Student: The target is a response regulator transcription factor from Actinomycetes.

Target sequence: METAERLDARPLLAALRDLGTRARLDPGRRTSAPTGPFGSLTAREREVLKLVAEGRNNREIAAALFISPKTASVHVSNILAKLNVTSRTQAAALAHREGL

Starting minibinder sequence: SNFREELDAFAKVIRPIIKQLPKNKAKQYLEVLDDMVKDAKNPKKSLNPARDLVEMILDVNWKIGIGKMLRAVGRFAKFVLRLLQ

Predicted complex (target, then binder):
Amino acid sequence: METAERLDARPLLAALRDLGTRARLDPGRRTSAPTGPFGSLTAREREVLKLVAEGRNNREIAAALFISPKTASVHVSNILAKLNVTSRTQAAALAHREGL
Amino acid sequence: SNFREELDAFAKVIRPIIKQLPKNKAKQYLEVLDDMVKDAKNPKKSLNPARDLVEMILDVNWKIGIGKMLRAVGRFAKFVLRLLQ
């Protein structure tokens, strides 16, 4: 548990550094360009999409990531919007097609 | 400060800003924030939800001055990072 907590700190530290850059010199714009078919997704959203592609529902996603089902639902909603698809089935098909 | 106090301070700043989002997104993000406030007694239970909420807020393409929001997010995220050590 403690080792996993320490390893989980890297994504948050990266987000803080990106926040500082966006606040100082480039408001409302990230400094790195998105790449690939899932470039618009955050690293967390890619984790969630992988679980969706495995057929997991929101309760299972929440359990796997130690978040609430409501939080998992928000991640899925944001993923669908970013991928311009309307269903979990479409998102899963895209993930399988692109090799996520 | 403890996790509950830091979360309450963060929520006070960020809640009115979240309300500026389109209605469906604002409702979703407020529900996540409210669940975190309800669960604040156990910081370890709240670490992943806190990280996720911070990342969700940072991912919004804010087009106007958001300095107060970014300072509140930065303070809260730094506190969460200390709890992960």

Tutor: All structures and binding effects here are computed predictions, not measurements.

Student: For the first round, is L58→Y/D59→N/K78→V in the binder favourable or unfavourable for binding?

Tutor: Unfavourable, by prediction. Binder L58 rests against target A15 and L19 and makes a backbone hydrogen bond with R22, whereas Y58 has no lasting contact. N59 gives up a salt bridge to target K82, and V78 loses a faint touch on target L16. The pose moves, and no single substitution can take the blame. The starting design remains the parent, the best design so far.

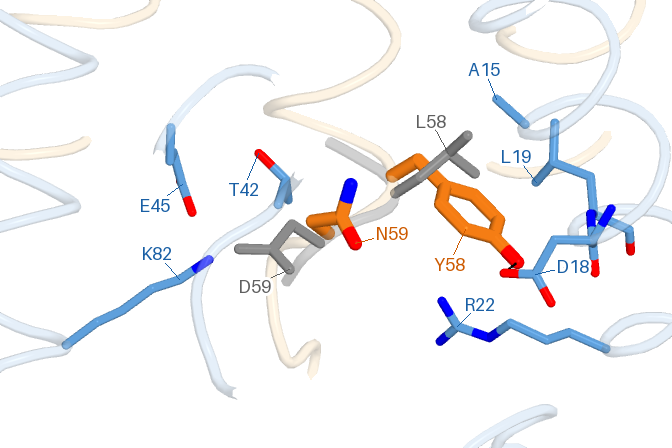
L58→Y/D59→N, with old side chains in gray, new ones in orange, and target residues including A15, L19, R22 and K82 in blue. Here and below, any dashes link polar atoms that lie close in one sampled model; some don't hold up in repeat predictions, and the text doesn't count them.

Student: What's the binding outcome of Y29→F?

Tutor: A predicted reduction. Both rings lie against target V74, but phenylalanine lacks the hydroxyl that lets Y29, in binder helix 2, hydrogen-bond to target N78. The pose also shifts, suggesting that this bond helps position the helix.

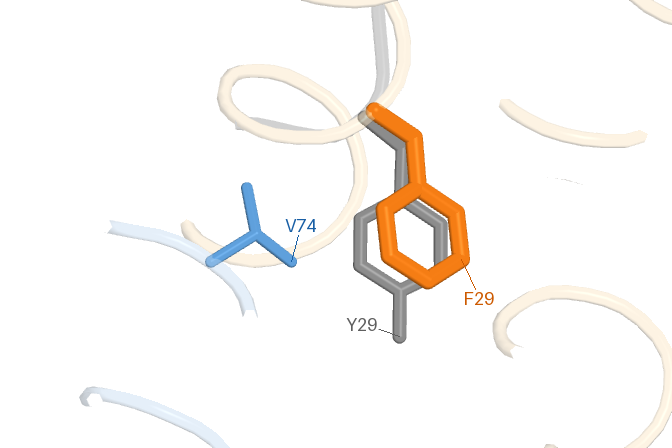
Y29→F beside target V74, with the old binder laid onto the new pose.

Student: Does the D59→S variant bind more tightly than the parent?

Tutor: No, less tightly in the model. D59, in binder helix 3, forms a salt bridge with target K82, although it also sits near the negatively charged E45. Serine only grazes those two and target T42. In this parent, losing the attraction seems to outweigh relieving the repulsion.

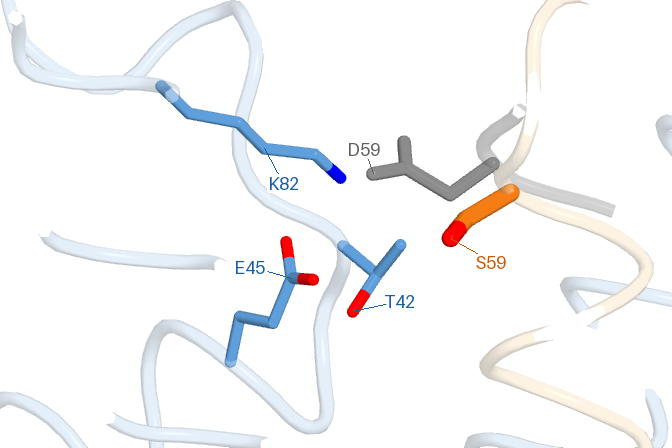
D59→S with target T42, E45 and K82.

Student: Would you expect D52→F to loosen the binder's hold?

Tutor: Yes, it is predicted to loosen greatly. D52, in binder helix 3, pairs with the charge of target R44, hydrogen-bonds to target H75 and touches target T71. A bulky, nonpolar ring can supply neither polar interaction. That is a plausible cause, but the variant yields no reliable pose to inspect.

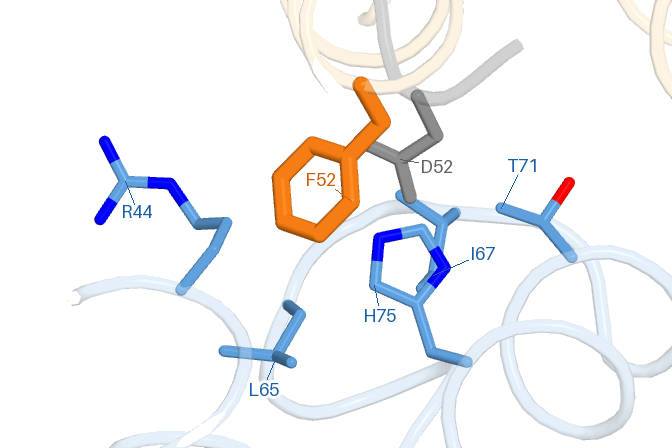
D52→F with target R44, T71 and H75.

Student: What happens to binding with N48→R/D59→P/L84→H?

Tutor: It is expected to fall sharply. In the parent, binder N48 hydrogen-bonds to the backbone of target L65 and touches F66, binder D59 pairs with target K82, and binder L84 meets target A9. The variant cannot be placed with confidence. Proline may disrupt helix 3, though its effect is not separated from the others.

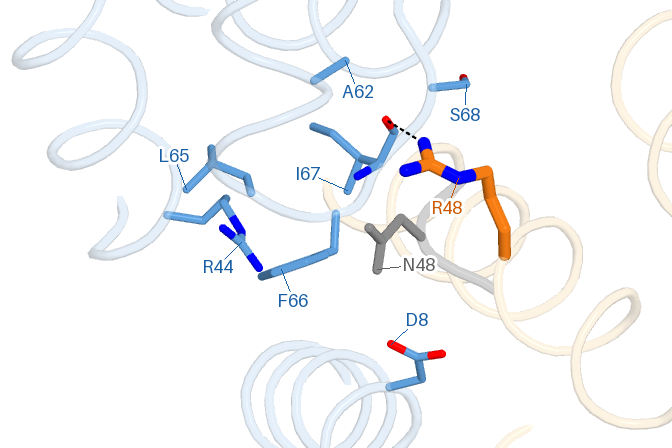
N48→R near target L65, F66 and I67.

Student: I need a binder at least as good as the parent. Does A77→E clear that bar?

Tutor: Yes, and its predicted binding is far better. A77, in binder helix 4, lies against target L16, while glutamate only brushes target L12. The binder settles differently: its E31 gains a salt bridge to target K70 as its D35 loses one, and its V32 replaces its Q28 against target V74. A charge beside the target's leucines may favour this rearrangement, since the new side chain itself touches so little. This variant becomes the parent.

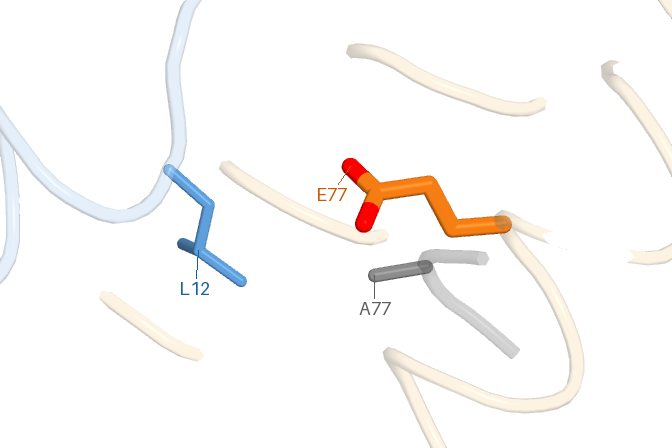
A77→E near target L12, with the old binder laid onto the new pose.

Student: Is P49→I favourable or unfavourable?

Tutor: Favourable in the prediction, so it is carried forward. Proline, early in binder helix 3, touches target I67, and isoleucine reaches both I67 and S68 in that loop. Binder N42, K44 and K45 now gather against target F66, while binder N48 loses its loop contacts and D52 stops packing against target R44. The larger hydrophobic side chain probably fits the loop better, though removing proline's backbone constraint could also matter.

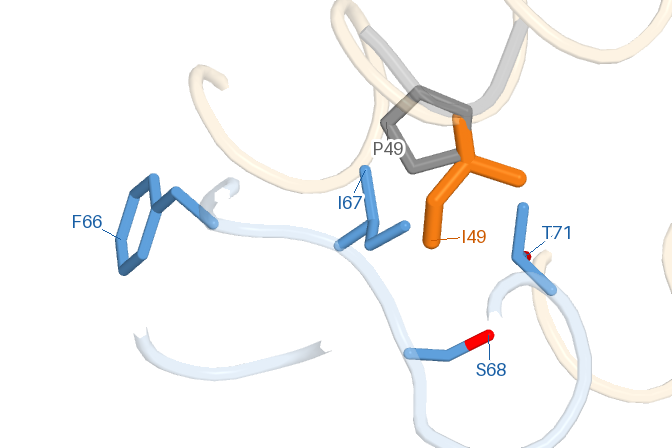
P49→I with target F66, I67, S68 and T71.

Student: What does E77→D do to binding?

Tutor: No meaningful shift is predicted, and the parent keeps E77. Glutamate now just skims target A9, and aspartate skims target D8. Either acid serves, which suggests that charge or polarity matters more here than a particular contact.

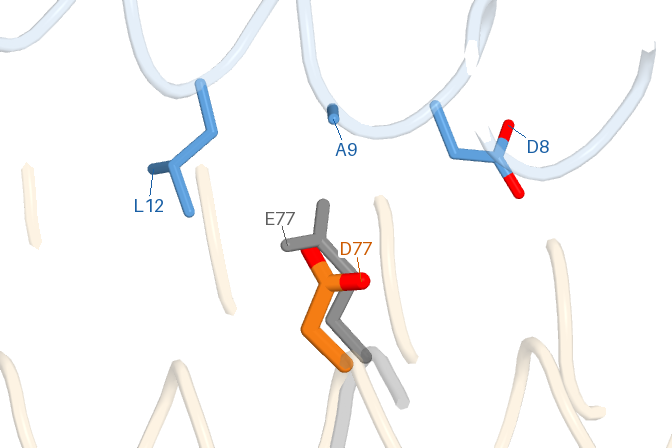
E77→D near target D8, A9 and L12.

Student: Does K25→V bind more tightly than the parent?

Tutor: No, about as tightly in the model, so it is not kept. K25, in binder helix 2, hydrogen-bonds to target N78, and valine makes no persistent contact. That bond appears dispensable, perhaps because a flexible lysine is nearly as well satisfied by water.

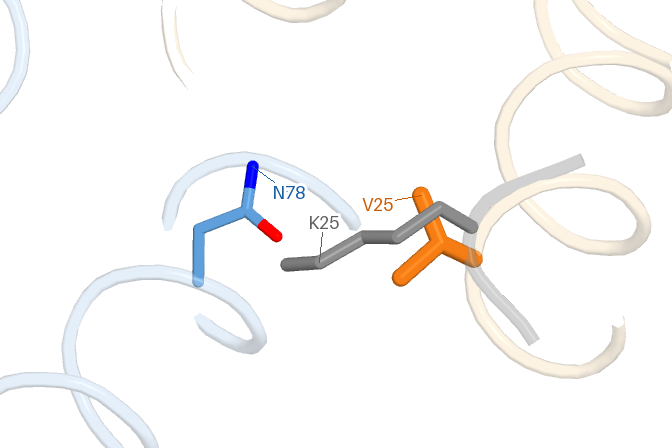
K25→V beside target N78.

Student: Would you expect Q28→H to loosen the hold?

Tutor: Yes, the modelled hold loosens. Q28, in binder helix 2, hydrogen-bonds to target S77, whereas histidine bonds to and leans on target K70. The pose shifts, bringing binder F10 to target L16 and binder D35 to target S68. Meanwhile binder K25, V32 and I49 lose contacts with target N78, K70 and S68, respectively. The new contacts apparently fail to repay those losses.

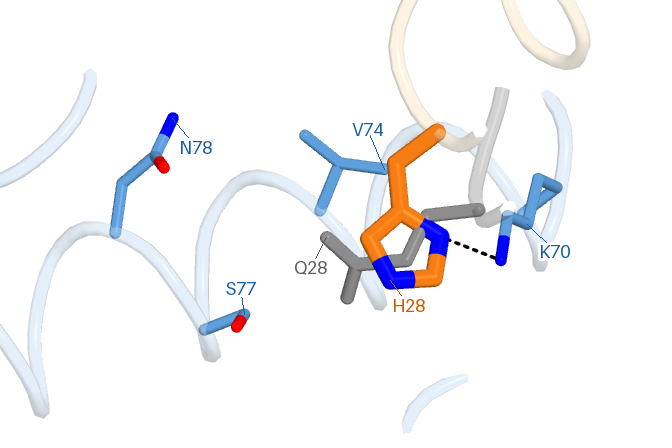
Q28→H with target K70, V74, S77 and N78.

Student: What happens to binding in the E55→I variant?

Tutor: It is expected to stay put, and the parent stands. E55, in binder helix 3, touches target A15 and L19, and isoleucine adds target L12 and L16. That looks like a good hydrophobic match, so the contacts do not explain the lack of gain.

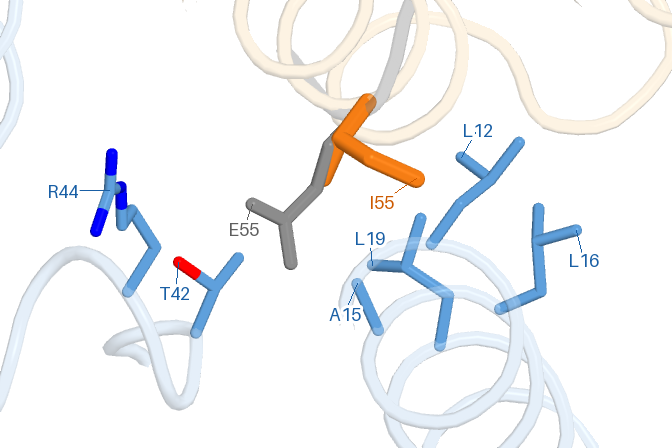
E55→I with target L12, A15, L16 and L19.

Student: Is M56→Q/W62→Y/L70→V at least as good as the parent?

Tutor: Yes, it matches the parent in predicted binding, without replacing it. Binder Q56 keeps methionine's contacts with target V74 and H75 and adds a hydrogen bond to H75. Binder Y62 still covers target L19, G20 and A23, and binder V70 still meets target L16. Elsewhere in the binder, D35 regains its salt bridge, while Q28 and V32 lose contacts, so the changes may offset one another.

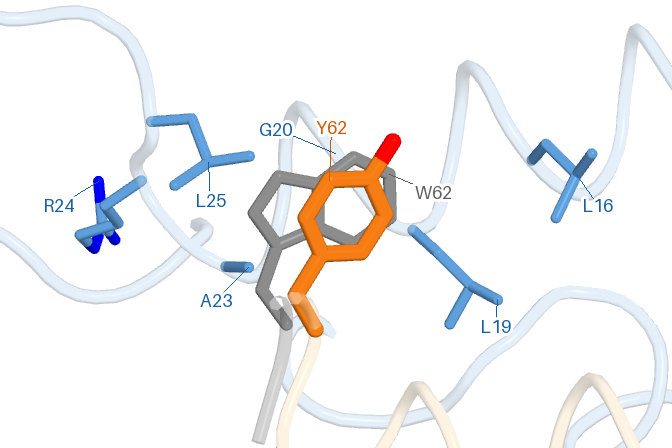
W62→Y near target L19, G20 and A23.

Student: Is D52→Q/W62→M/L81→Y favourable or unfavourable?

Tutor: Neither; it looks neutral in the model and is set aside. Binder Q52 loses the salt bridge to target R44 but touches it and retains the bond to target H75. Binder E55 now pairs with R44, possibly compensating. Binder M62 keeps only target L19, and position 81 stays out of steady contact. In this company, a polar replacement for D52 is tolerated.

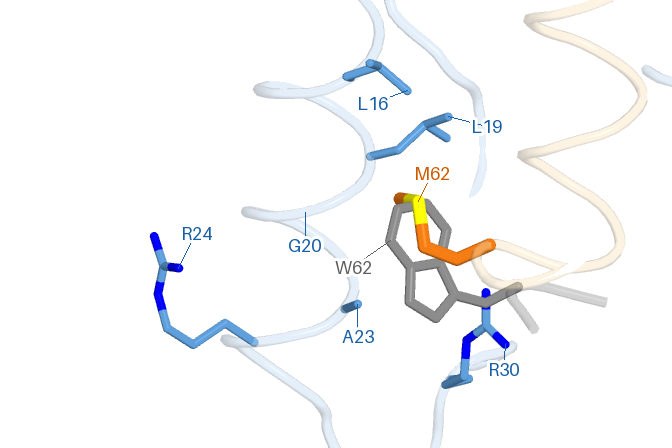
W62→M near target L19, G20 and A23.

Student: Does V32→E give tighter binding than the parent?

Tutor: No, computed binding is about equal, so valine stays. V32, in binder helix 2, sits against target K70, T71 and V74. Glutamate keeps the latter two and hydrogen-bonds to T71, while binder E31 loses its packing against K70. The new bond may merely balance the lost packing and the cost of partly burying a charge.

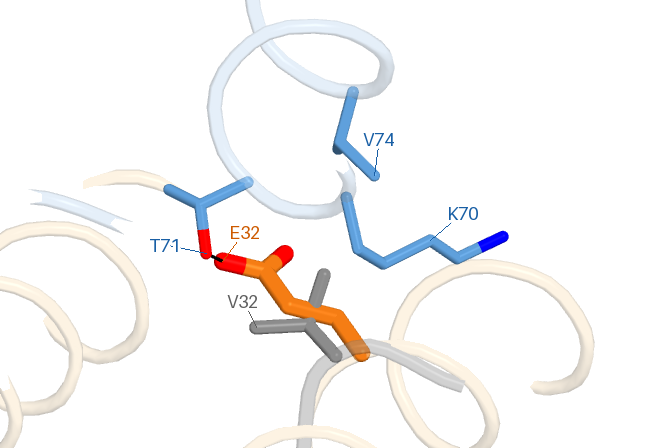
V32→E with target K70, T71 and V74.

Student: Would Q28→N/D59→Q/L81→V loosen the hold?

Tutor: No, the predicted hold is unchanged, as is the parent. The shorter binder N28 loses the hydrogen bond to target S77. Binder Q59 touches target T42 and exchanges the salt bridge with target K82 for a hydrogen bond, while binder E55 also bonds to T42. Position 81 has no stable contact either way. The S77 bond therefore seems replaceable, at least in this combination.

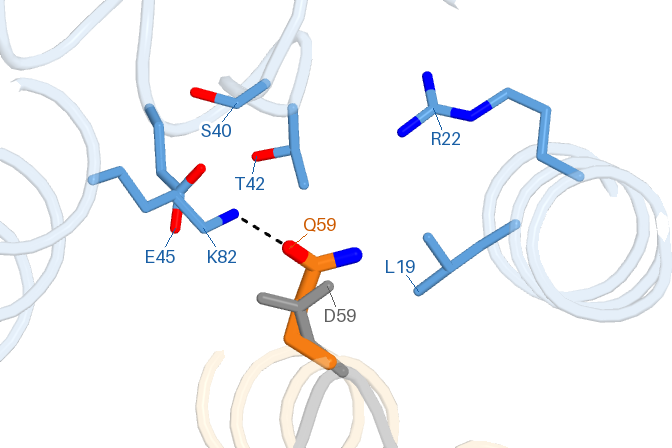
D59→Q with target T42, E45 and K82.

Student: What happens to binding with D59→S in the current parent?

Tutor: It is expected to stay level, and D59 is retained. Serine now hydrogen-bonds to target K82, which it only grazes in the starting background. Binder E55 gains target T42 and binder V54 gains target L12, though binder W62 loses target A23. These replacements may explain why the same substitution is costly in one parent and harmless in another.

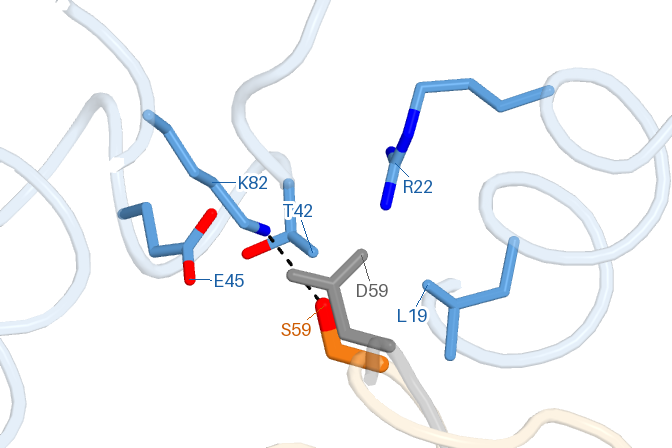
D59→S with target L19, T42, E45 and K82.

Student: I need to at least match the parent. Does W62→P/I66→R/V73→F clear that bar?

Tutor: Yes, it is predicted to surpass the parent and takes its place. Proline in the binder's loop gives up tryptophan's contacts with target L19, G20 and A23. In binder helix 4, F73 loses valine's contact with target L12, and position 66 has no steady partner before or after. The pose shifts. Lost contacts alone do not explain a gain, and none of the three substitutions can be credited individually.

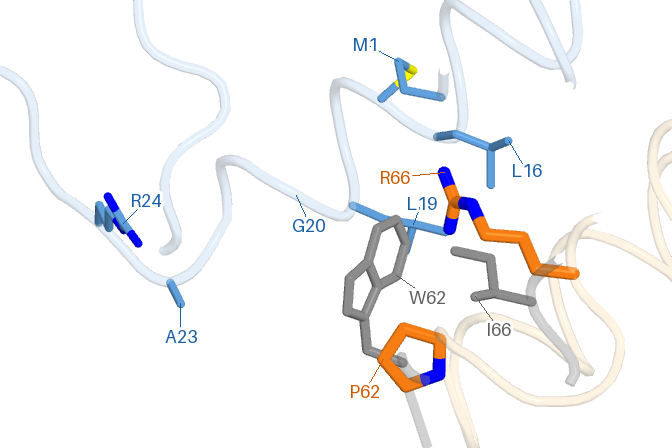
W62→P/I66→R with target L16, L19, G20 and A23.

Student: Which design is best overall?

Tutor: The one carrying P49→I/W62→P/I66→R/V73→F/A77→E. Its predicted binding is far better than the starting design's, and its interface is modelled with confidence.

Its sequence: SNFREELDAFAKVIRPIIKQLPKNKAKQYLEVLDDMVKDAKNPKKSLNIARDLVEMILDVNPKIGRGKMLRAFGRFEKFVLRLLQ

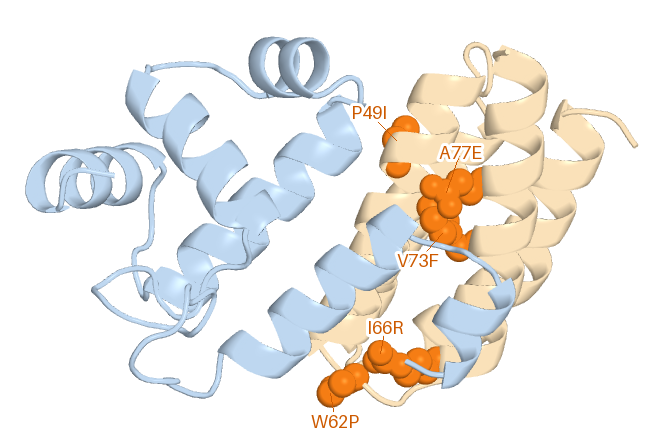
The whole final complex, with the target pale blue, the binder pale orange, and side chains that differ from the start as orange spheres.

Student: What does this target want from a binder?

Tutor: The predictions favour an interface carried by binder helices 2 and 3. On helix 2, that means tyrosine at 29 to meet target V74 and N78, and glutamine over histidine at 28. Binder E31 supplies an acid for target K70, and valine or glutamate at 32 covers target T71 and V74.

On helix 3, they favour isoleucine at 49 against target I67 and S68, with binder N42, K44 and K45 around target F66. Position 52 suits a polar side chain that bonds to target H75, with an acid there or nearby for target R44. Binder M56 covers target V74 and H75, and position 59 does best when it can bond to target K82. On helix 4, they favour an acid at 77, along with the combination of R66, F73 and the loop's P62.

They argue against phenylalanine at 52, removing the hydroxyl at 29 and, less certainly, proline at 59. Extra hydrophobic contact with the target's L12 to L19 stretch brings no predicted reward, and the best design makes no steady contact there.